The binder covered a surface of a PAS domain-containing protein from Bacillales, where short helices, neighbouring loops and strands present nonpolar side chains among charged ones. The binder was a nanobody, numbered here sequentially along its chain, as is the target. Every structure and every verdict on binding came from computation, with no experiment behind it.

Target: MVDIKLTCVPLRSGEQTIGGLVTLERLERPMHIISVFSTDGVFTYISPTVTPLLGYLPEEVIGKPSAAFNHPDEIMQLVEFRGLSYIERDSVRFIGRVRHKNGEYRLYETTSEYVRDESGEIVQTICIGRDITGLRQAEGR

Starting nanobody: QVQLVESGGGLVQAGGSLRLSCAASGFTDSDHDGYWYRQAPGKEREWVAAIFGDTDEEEYADSVKGRFTISRDNAKNTVYLQMNSLKPEDTAVYYCYVVDTGEYWGQGTQVTVSA

Predicted structure:
């Protein structure tokens, strides 16, 4: 519910800009969850889209590790992912099952980008997750 | 500070039963998620069972479904794994793992199932 296209159109008289028209367009249904993790691997931010997509209020998520919401069979991969062990890359991509508040699992593709301080150490991780459950089922094989 | 102590491991014949316990201390919240993992020699650690703190819903790996039961006693802050119909392939070090505001691992308890 949060993806909005903003378009600004200048109104001109000759070379002089005399005003503007601003349009707001809702481009699509919410498709992404944006989140931020501390170096300890806990959520410090999650976008409100988590509610329509996964059923949680943001305050139910903040302060918890991502492992609390992932399928247990994938937790060892998540530990490696948060360990930042091959930090030569600026981003990584993870596909895994995320538990909806109703108990169902949704398949999520998550791209993570690292935020570094002046010494090059990672201080935060910014993630964009997309529910791909329907895409996998529609492809069938 | 959160600490986990596993107990209940040992040597048992195939077809037998064991009950593992994971006593937790130092939690600020009584409704934590609890997990059991296991690691056989030379293999990667694998998930066995989970119990979720909010709902008490249980999930199991396919290899143990119907034989193992995870449970929890909030008054004792303890997670249990009842293991029935044990097989030699269940031989492993079993690890308790707990999630609330942090992630915590136990030191492990050995389970050995003789043929």
């Amino acid at each position: 519910m949060v993806d909005i296209k903003l378009t600004c159109v200048p109104l001109r008289s000759g070379e002089q800009t005399i005003g503007g028209l601003v349009t707001l367009e809702r481009l699509e249904r919410p498709m992404h969850i944006i989140s931020v993790f501390s170096t300890d691997g806990v959520f410090t931010y999650i976008s409100p889209t988590v509610t329509p997509l996964l059923g949680y209020l943001p305050e139910e998520v903040i302060g918890k590790p991502s492992a609390a919401f992932n399928h247990p069979d994938e937790i060892m991969q998540l530990v490696e992912f948060r360990g930042l062990s091959y930090i030569e890359r600026d981003s990584v991509r993870f596909i895994g099952r995320v538990r909806h508040k109703n108990g169902e699992y949704r398949l999520y593709e998550t791209t993570s980008e690292y935020v570094r301080d002046e010494s090059g150490e990672i201080v935060q991780t910014i993630c964009i997750g997309r529910d791909i459950t329907g895409l996998r089922q529609a492809e069938g094989r | 500070q959160v600490q986990l102590v596993e107990s209940g491991g040992g040597l048992v014949q195939a077809g037998g039963s064991l009950r593992l316990s994971c006593a937790a201390s130092g939690f600020t919240d009584s409704d934590h998620d609890g997990y059991w993992y296991r690691q056989a020699p030379g293999k990667e650690r694998e998930w066995v069972a989970a119990i979720f703190g909010d709902t008490d819903e249980e999930e199991y790996a396919d290899s143990v479904k119907g034989r193992f039961t995870i449970s929890r006693d909030n008054a004792k802050n303890t997670v249990y794994l009842q293991m029935n119909s044990l097989k030699p392939e269940d031989t492993a070090v079993y690890y308790c793992y707990v999630v609330d505001t942090g992630e915590y691992w136990g030191q492990g308890t050995q389970v050995t199932v003789s043929a």

At the start, the nanobody's Tyr35, Tyr37, Arg45, Trp47, Tyr97 and Trp105 gathered around the target's stretch from His71 to Met76. In CDR2, Phe52 lay against target Arg99 and Glu59 hydrogen-bonded to target Tyr105. In CDR3, Val99 rested on target Pro65 and Ala68, while Glu103 touched Pro65 and formed a salt bridge with target Arg82.

Each trial mutated the best nanobody so far, called the reference. Mutations came in pairs, so neither partner's effect was isolated.

## Trial 1: positions 33 and 97

With aspartate 33 to tyrosine and tyrosine 97 to tryptophan, the nanobody was predicted to associate far less readily than the reference. Asp33 in CDR1 had grazed target Ala68, and Tyr97 in CDR3 had packed against target Ile75. The variant could not be placed reliably, so crowding by the larger rings is only a guess. The starting design remained the reference.

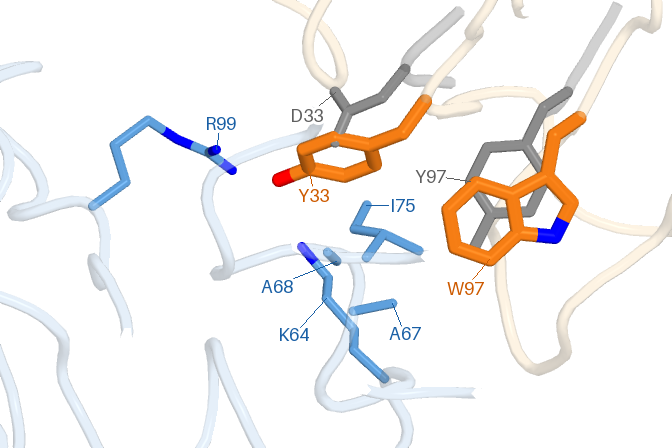
Tyrosine 97 to tryptophan and aspartate 33 to tyrosine near target Ala68, Ile75 and Arg99, with old side chains gray, new ones orange and target residues blue. The close-ups each come from a single predicted structure, whose polar contacts are dashed; the text counts only contacts that most of the models share.

## Trial 2: positions 100 and 102

Swapped into the reference, aspartate 100 to isoleucine and glycine 102 to alanine severely impaired predicted binding. Both CDR3 residues had brushed target Pro65, and Asp100 also Lys64. No dependable pose emerged to explain the loss, although glycine permits backbone shapes that alanine resists. Both mutations were dropped.

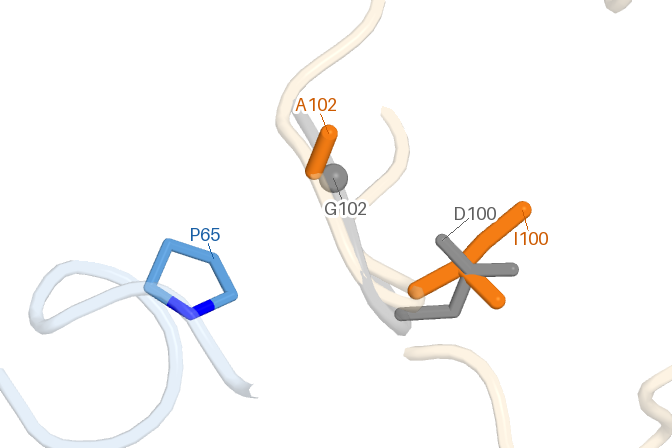
Aspartate 100 to isoleucine and glycine 102 to alanine beside target Pro65, with the variant laid onto the earlier pose.

## Trial 3: positions 97 and 100

With tyrosine 97 to methionine and aspartate 100 to threonine, binding was expected to be better. Met97 kept the packing on target Ile75, and its flexible, nonpolar chain may have fitted that branched residue more easily than a ring. Thr100 only skimmed target Pro65, and the nanobody's Glu103 stopped packing there, so the contacts did not clearly explain the gain. This variant became the reference.

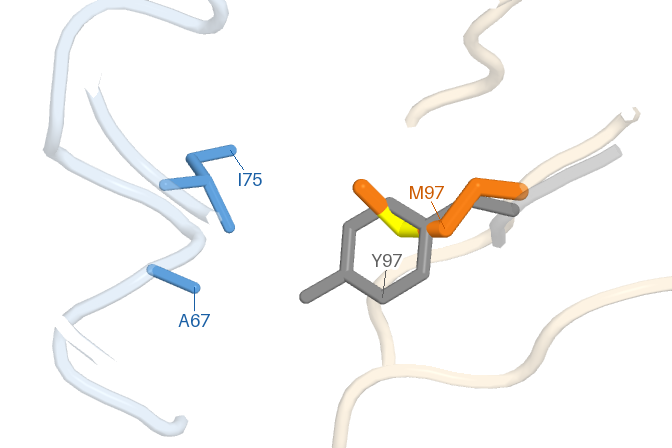
Tyrosine 97 to methionine, with target Ala67 and Ile75.

## Trial 4: positions 33 and 101

Following aspartate 33 to serine and threonine 101 to valine, the modelled complex was less stable. Ser33 lost the aspartate's faint contact with target Ala68 and Arg99. In CDR3, Val101 stayed loosely against target Val42 and Pro65, trading Gly63 for Asp40. Valine has threonine's shape without its hydroxyl, so this spot may prefer a polar group. Neither mutation was kept.

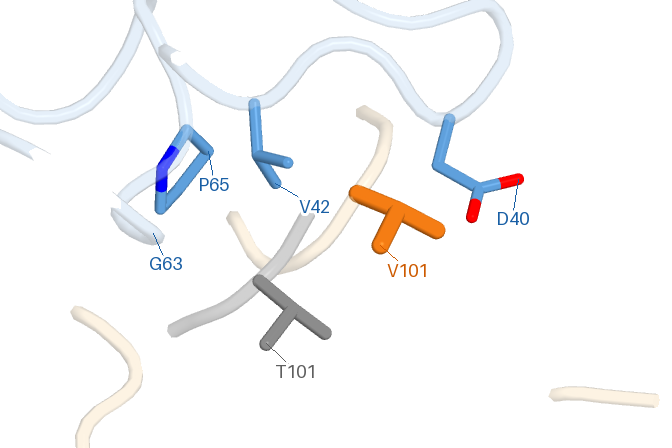
Threonine 101 to valine among target Asp40, Val42, Gly63 and Pro65.

## Trial 5: positions 54 and 57

The trial of aspartate 54 to methionine and glutamate 57 to leucine, both in CDR2, gave a tighter predicted binder than the reference. Asp54 had made no lasting contact, whereas Met54 packed on target Tyr56, Glu60 and Lys64. A long, neutral chain plausibly suited the ring and the carbon stems of those charged residues. Leu57 remained peripheral, near target Lys101, Asn102 and Gly103, and the nanobody's Asp31 gained a salt bridge with Lys64. Both mutations were carried forward.

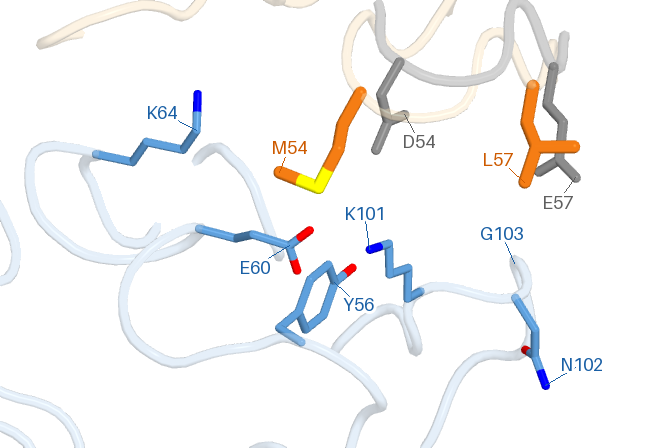
Aspartate 54 to methionine and glutamate 57 to leucine, with target Tyr56, Glu60, Lys64, Lys101, Asn102 and Gly103.

## Trial 6: positions 29 and 52

The variant carrying aspartate 29 to tyrosine and phenylalanine 52 to tryptophan was computed to associate much less readily. Asp29 in CDR1 had formed a salt bridge with target Lys64; Tyr29 found no partner, and the bridge from Asp31 went too. Trp52 kept target Arg99 and reached Pro72, but the nanobody's Val99 and Glu103 lost their packing on target Ala68 and Ala67, respectively. The extra ring contact apparently could not offset these losses, and the reference stood.

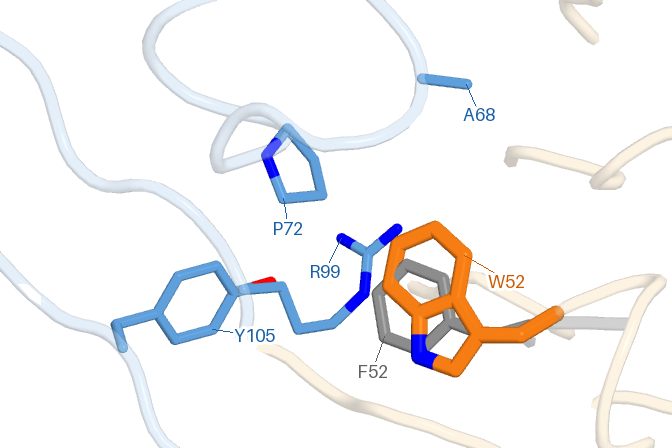
Phenylalanine 52 to tryptophan, with target Ala68, Pro72, Arg99 and Tyr105.

## Trial 7: positions 57 and 102

Introducing leucine 57 to phenylalanine and glycine 102 to aspartate sharply weakened predicted binding. Phe57 packed on target Asn102 and Gly103, which leucine had only grazed, while Asp102 lost the glycine's light touch on target Pro65. These small shifts hardly explained so large a drop, though losing glycine may have strained CDR3. The pair was discarded.

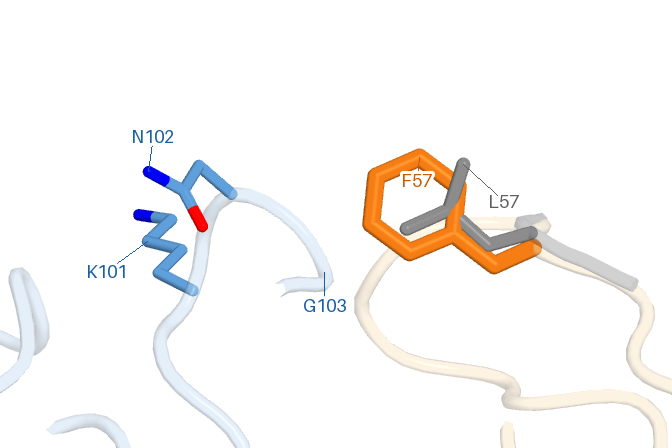
Leucine 57 to phenylalanine beside target Lys101, Asn102 and Gly103.

## Trial 8: positions 33 and 102

Once aspartate 33 to threonine and glycine 102 to lysine were made, binding was expected to be far poorer. The old residues had lightly touched target Ala68, Arg99 and Pro65, but neither replacement held a contact. The nanobody's Val99 and Glu103 also came away from target Ala68 and Ala67. Nonpolar, acidic and basic replacements for Gly102 had now all accompanied large losses, suggesting a need for glycine itself. The reference was unchanged.

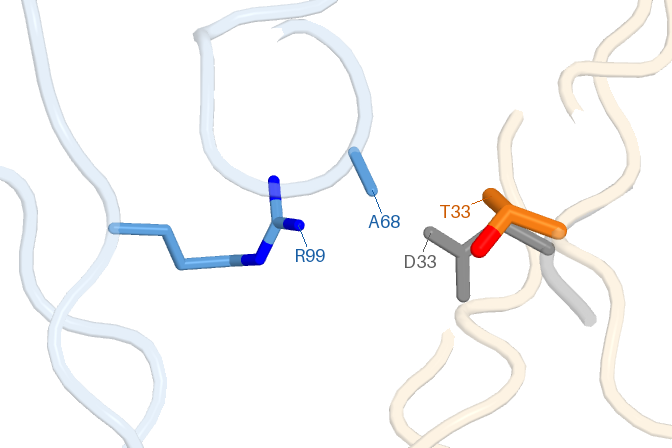
Aspartate 33 to threonine, with target Ala68 and Arg99.

## Trial 9: positions 29 and 52

After aspartate 29 to valine and phenylalanine 52 to tyrosine, the complex was predicted to be less stable. Tyr52 preserved the packing on target Arg99 and added a hydrogen bond to it. Val29, however, made no steady contact, the CDR1 salt bridges to target Lys64 disappeared, and the nanobody's Glu103 left target Ala67. The lost charge pairing probably outweighed anything the hydroxyl offered. Neither mutation was retained.

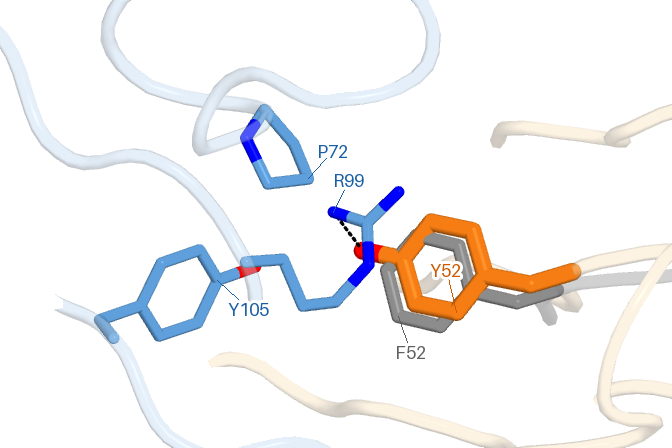
Phenylalanine 52 to tyrosine, with target Pro72, Arg99 and Tyr105.

## Trial 10: positions 54 and 101

Methionine 54 to tyrosine and threonine 101 to glutamine produced a much looser predicted binder. Tyr54 kept none of the methionine's packing on target Tyr56, Glu60 and Lys64, perhaps because a rigid ring could not follow the same path. Gln101 added only a glancing contact with target Asp40 to those with Val42, Gly63 and Pro65. The reference stayed in place.

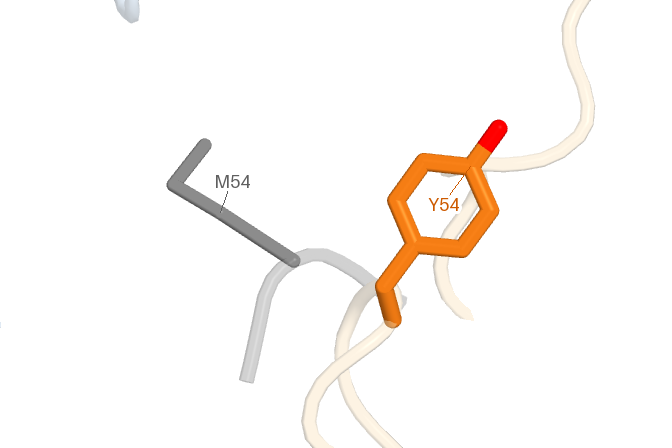
Methionine 54 to tyrosine, with the old binder laid onto the new pose and no target residue near enough to draw.

## Trial 11: positions 31 and 35

With aspartate 31 to alanine and tyrosine 35 to threonine, both in CDR1, the nanobody was predicted to associate far less readily. The mutations removed a carboxylate paired with target Lys64 and a ring resting on target Pro72 and Ile75. Either loss could have mattered, but the model found no trustworthy pose. Both were set aside.

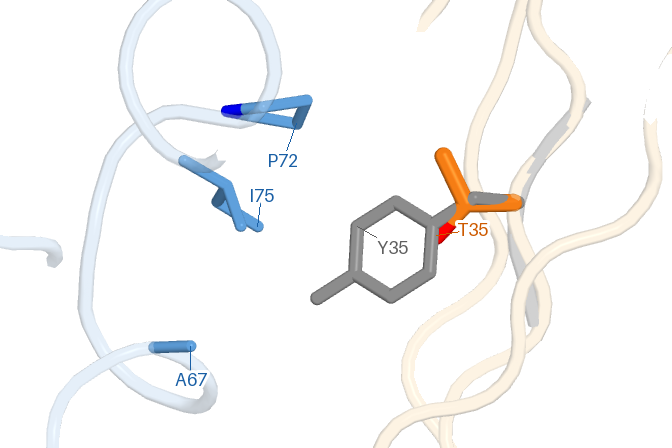
Tyrosine 35 to threonine near target Ala67, Pro72 and Ile75, with the variant laid onto the earlier pose.

## Trial 12: positions 59 and 100

Placed in the reference, glutamate 59 to tyrosine and threonine 100 to glutamate greatly impaired modelled binding. Tyr59 packed on target Gly103 and Tyr105, but exchanged the glutamate's hydrogen bond to Tyr105 for one to the Gly103 backbone. Glu100 merely brushed target Pro65 and formed no salt bridge with nearby Lys64. The nanobody's Met54 lost target Glu60 and its Glu103 lost target Ala67, suggesting a wider shift in fit. The pair was not adopted.

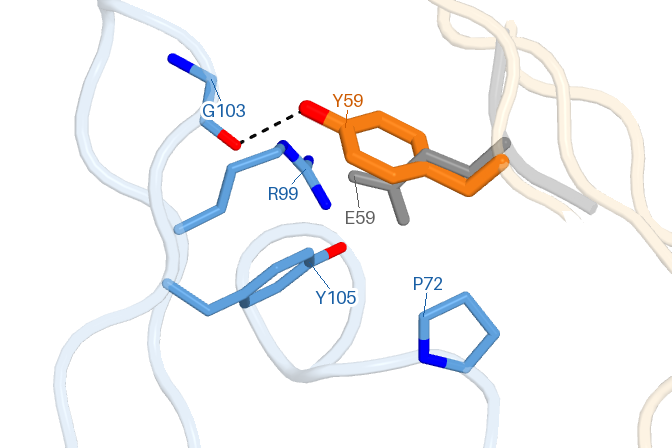
Glutamate 59 to tyrosine, with target Pro72, Arg99, Gly103 and Tyr105.

## Trial 13: positions 52 and 100

Given phenylalanine 52 to lysine and threonine 100 to isoleucine, binding was expected to be much poorer. Lys52 put a positive charge close to target Arg99, where a ring had packed, and probably repelled it. Ile100 barely reached target Pro65. CDR3 gained packing on target Val42, Ala67 and Ile75 but lost it on Ala68, and Met54 let go of target Glu60 and Lys64. The reference was kept.

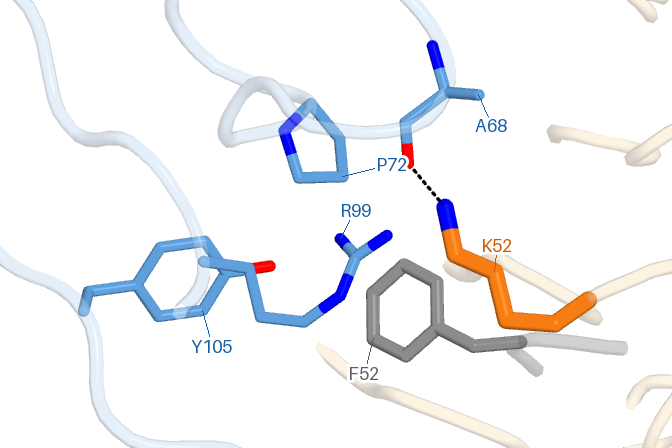
Phenylalanine 52 to lysine, with target Ala68, Pro72, Arg99 and Tyr105.

## Trial 14: positions 35 and 57

Following tyrosine 35 to asparagine and leucine 57 to arginine, the computed complex was far less stable. Again a small polar residue replaced the ring on target Pro72 and Ile75, while arginine brought positive charge to a position bordering target Lys101. Without a reliable pose, both explanations remained tentative. Neither mutation went forward.

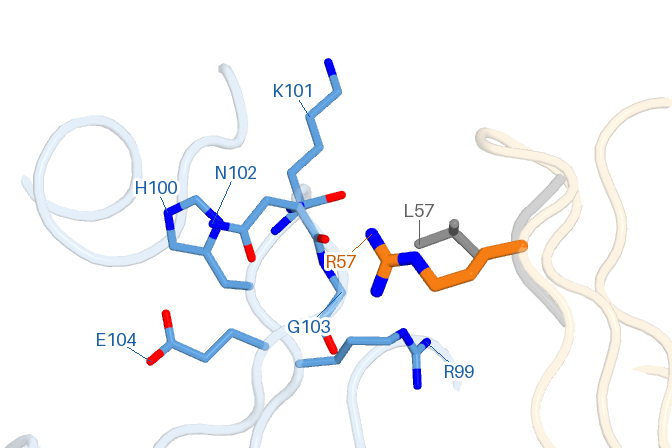
Leucine 57 to arginine beside the target stretch from Arg99 to Glu104, with the variant laid onto the earlier pose.

## Trial 15: positions 33 and 101

Aspartate 33 to asparagine and threonine 101 to serine yielded a tighter predicted binder. Where aspartate had only grazed the target, Asn33 hydrogen-bonded to the backbone of target Ala68. Its amide can donate a hydrogen bond, unlike a carboxylate, and presumably reached further than serine or threonine had. Ser101 kept a hydroxyl and the same light contacts with target Val42, Gly63 and Pro65. This variant became the reference.

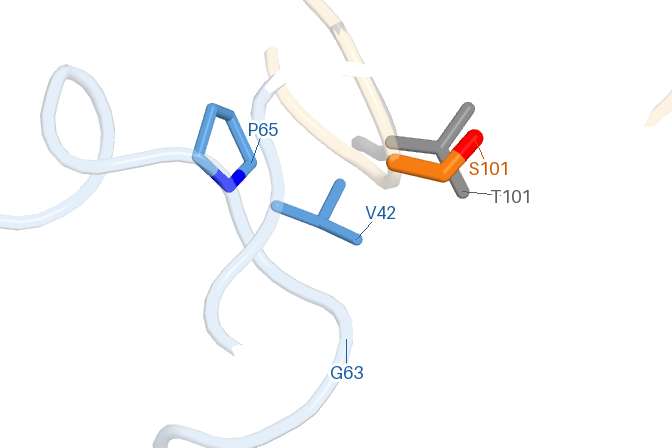
Threonine 101 to serine among target Val42, Gly63 and Pro65.

## Trial 16: positions 29 and 100

The variant with aspartate 29 to threonine and threonine 100 to valine was predicted to associate far less readily. Thr29 made no lasting contact, and target Lys64 lost its salt bridges to CDR1 along with its packing against Met54. Val100 retained only a slight touch on target Pro65, and the nanobody's Val99 left target Ala68. As before, removing Asp29 seemed to loosen its neighbours' hold. Both mutations were dropped.

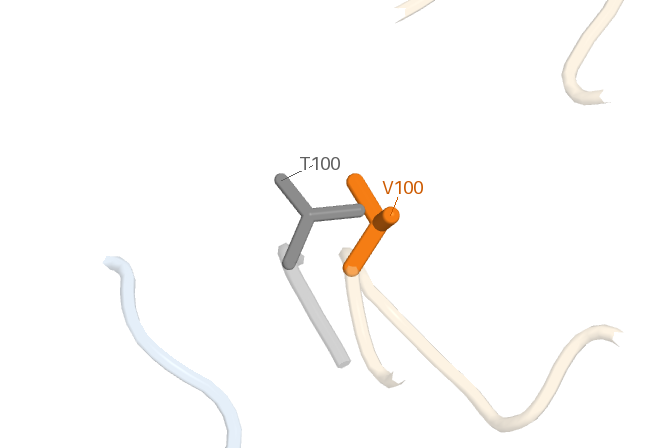
Threonine 100 to valine, with no target residue near enough to draw.

## What the predictions favor

The best design came from trial 15 and carried Asn33, Met54, Leu57, Met97, Thr100 and Ser101. Its predicted binding was far better than the starting design's, with a confidently modelled interface.

Final nanobody: QVQLVESGGGLVQAGGSLRLSCAASGFTDSDHNGYWYRQAPGKEREWVAAIFGMTDLEEYADSVKGRFTISRDNAKNTVYLQMNSLKPEDTAVYYCMVVTSGEYWGQGTQVTVSA

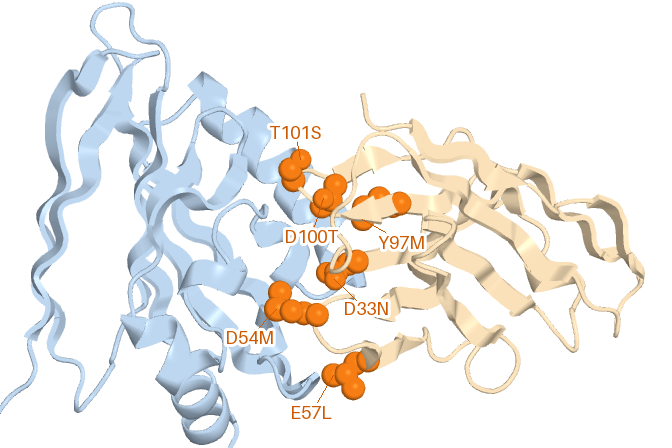
The final complex, with the target pale blue, the nanobody pale orange and the side chains that differ from the start as orange spheres.

The predictions favored broad packing over the target's His71 to Met76 stretch, using an aromatic Tyr35 and a flexible Met97 alongside framework Tyr37, Arg45, Trp47 and Trp105, which were never varied. Around target Lys64, they favored acids at nanobody positions 29 and 31 and methionine at 54. Target Ala68 suited the amide of Asn33 and the packing of Val99. Target Arg99 suited the ring of Phe52, with tyrosine left unresolved, while nanobody Glu59 and Glu103 supplied partners for target Tyr105 and Arg82.

Near target Pro65, the preferred CDR3 residues were small: Thr100, Ser101 and Gly102. Subject to the pairing of mutations, the predictions argued against removing the CDR1 acids, shrinking Tyr35, replacing Gly102, adding bulky rings at 33, 54 or 97, and placing positive charge near target Arg99 or Lys101.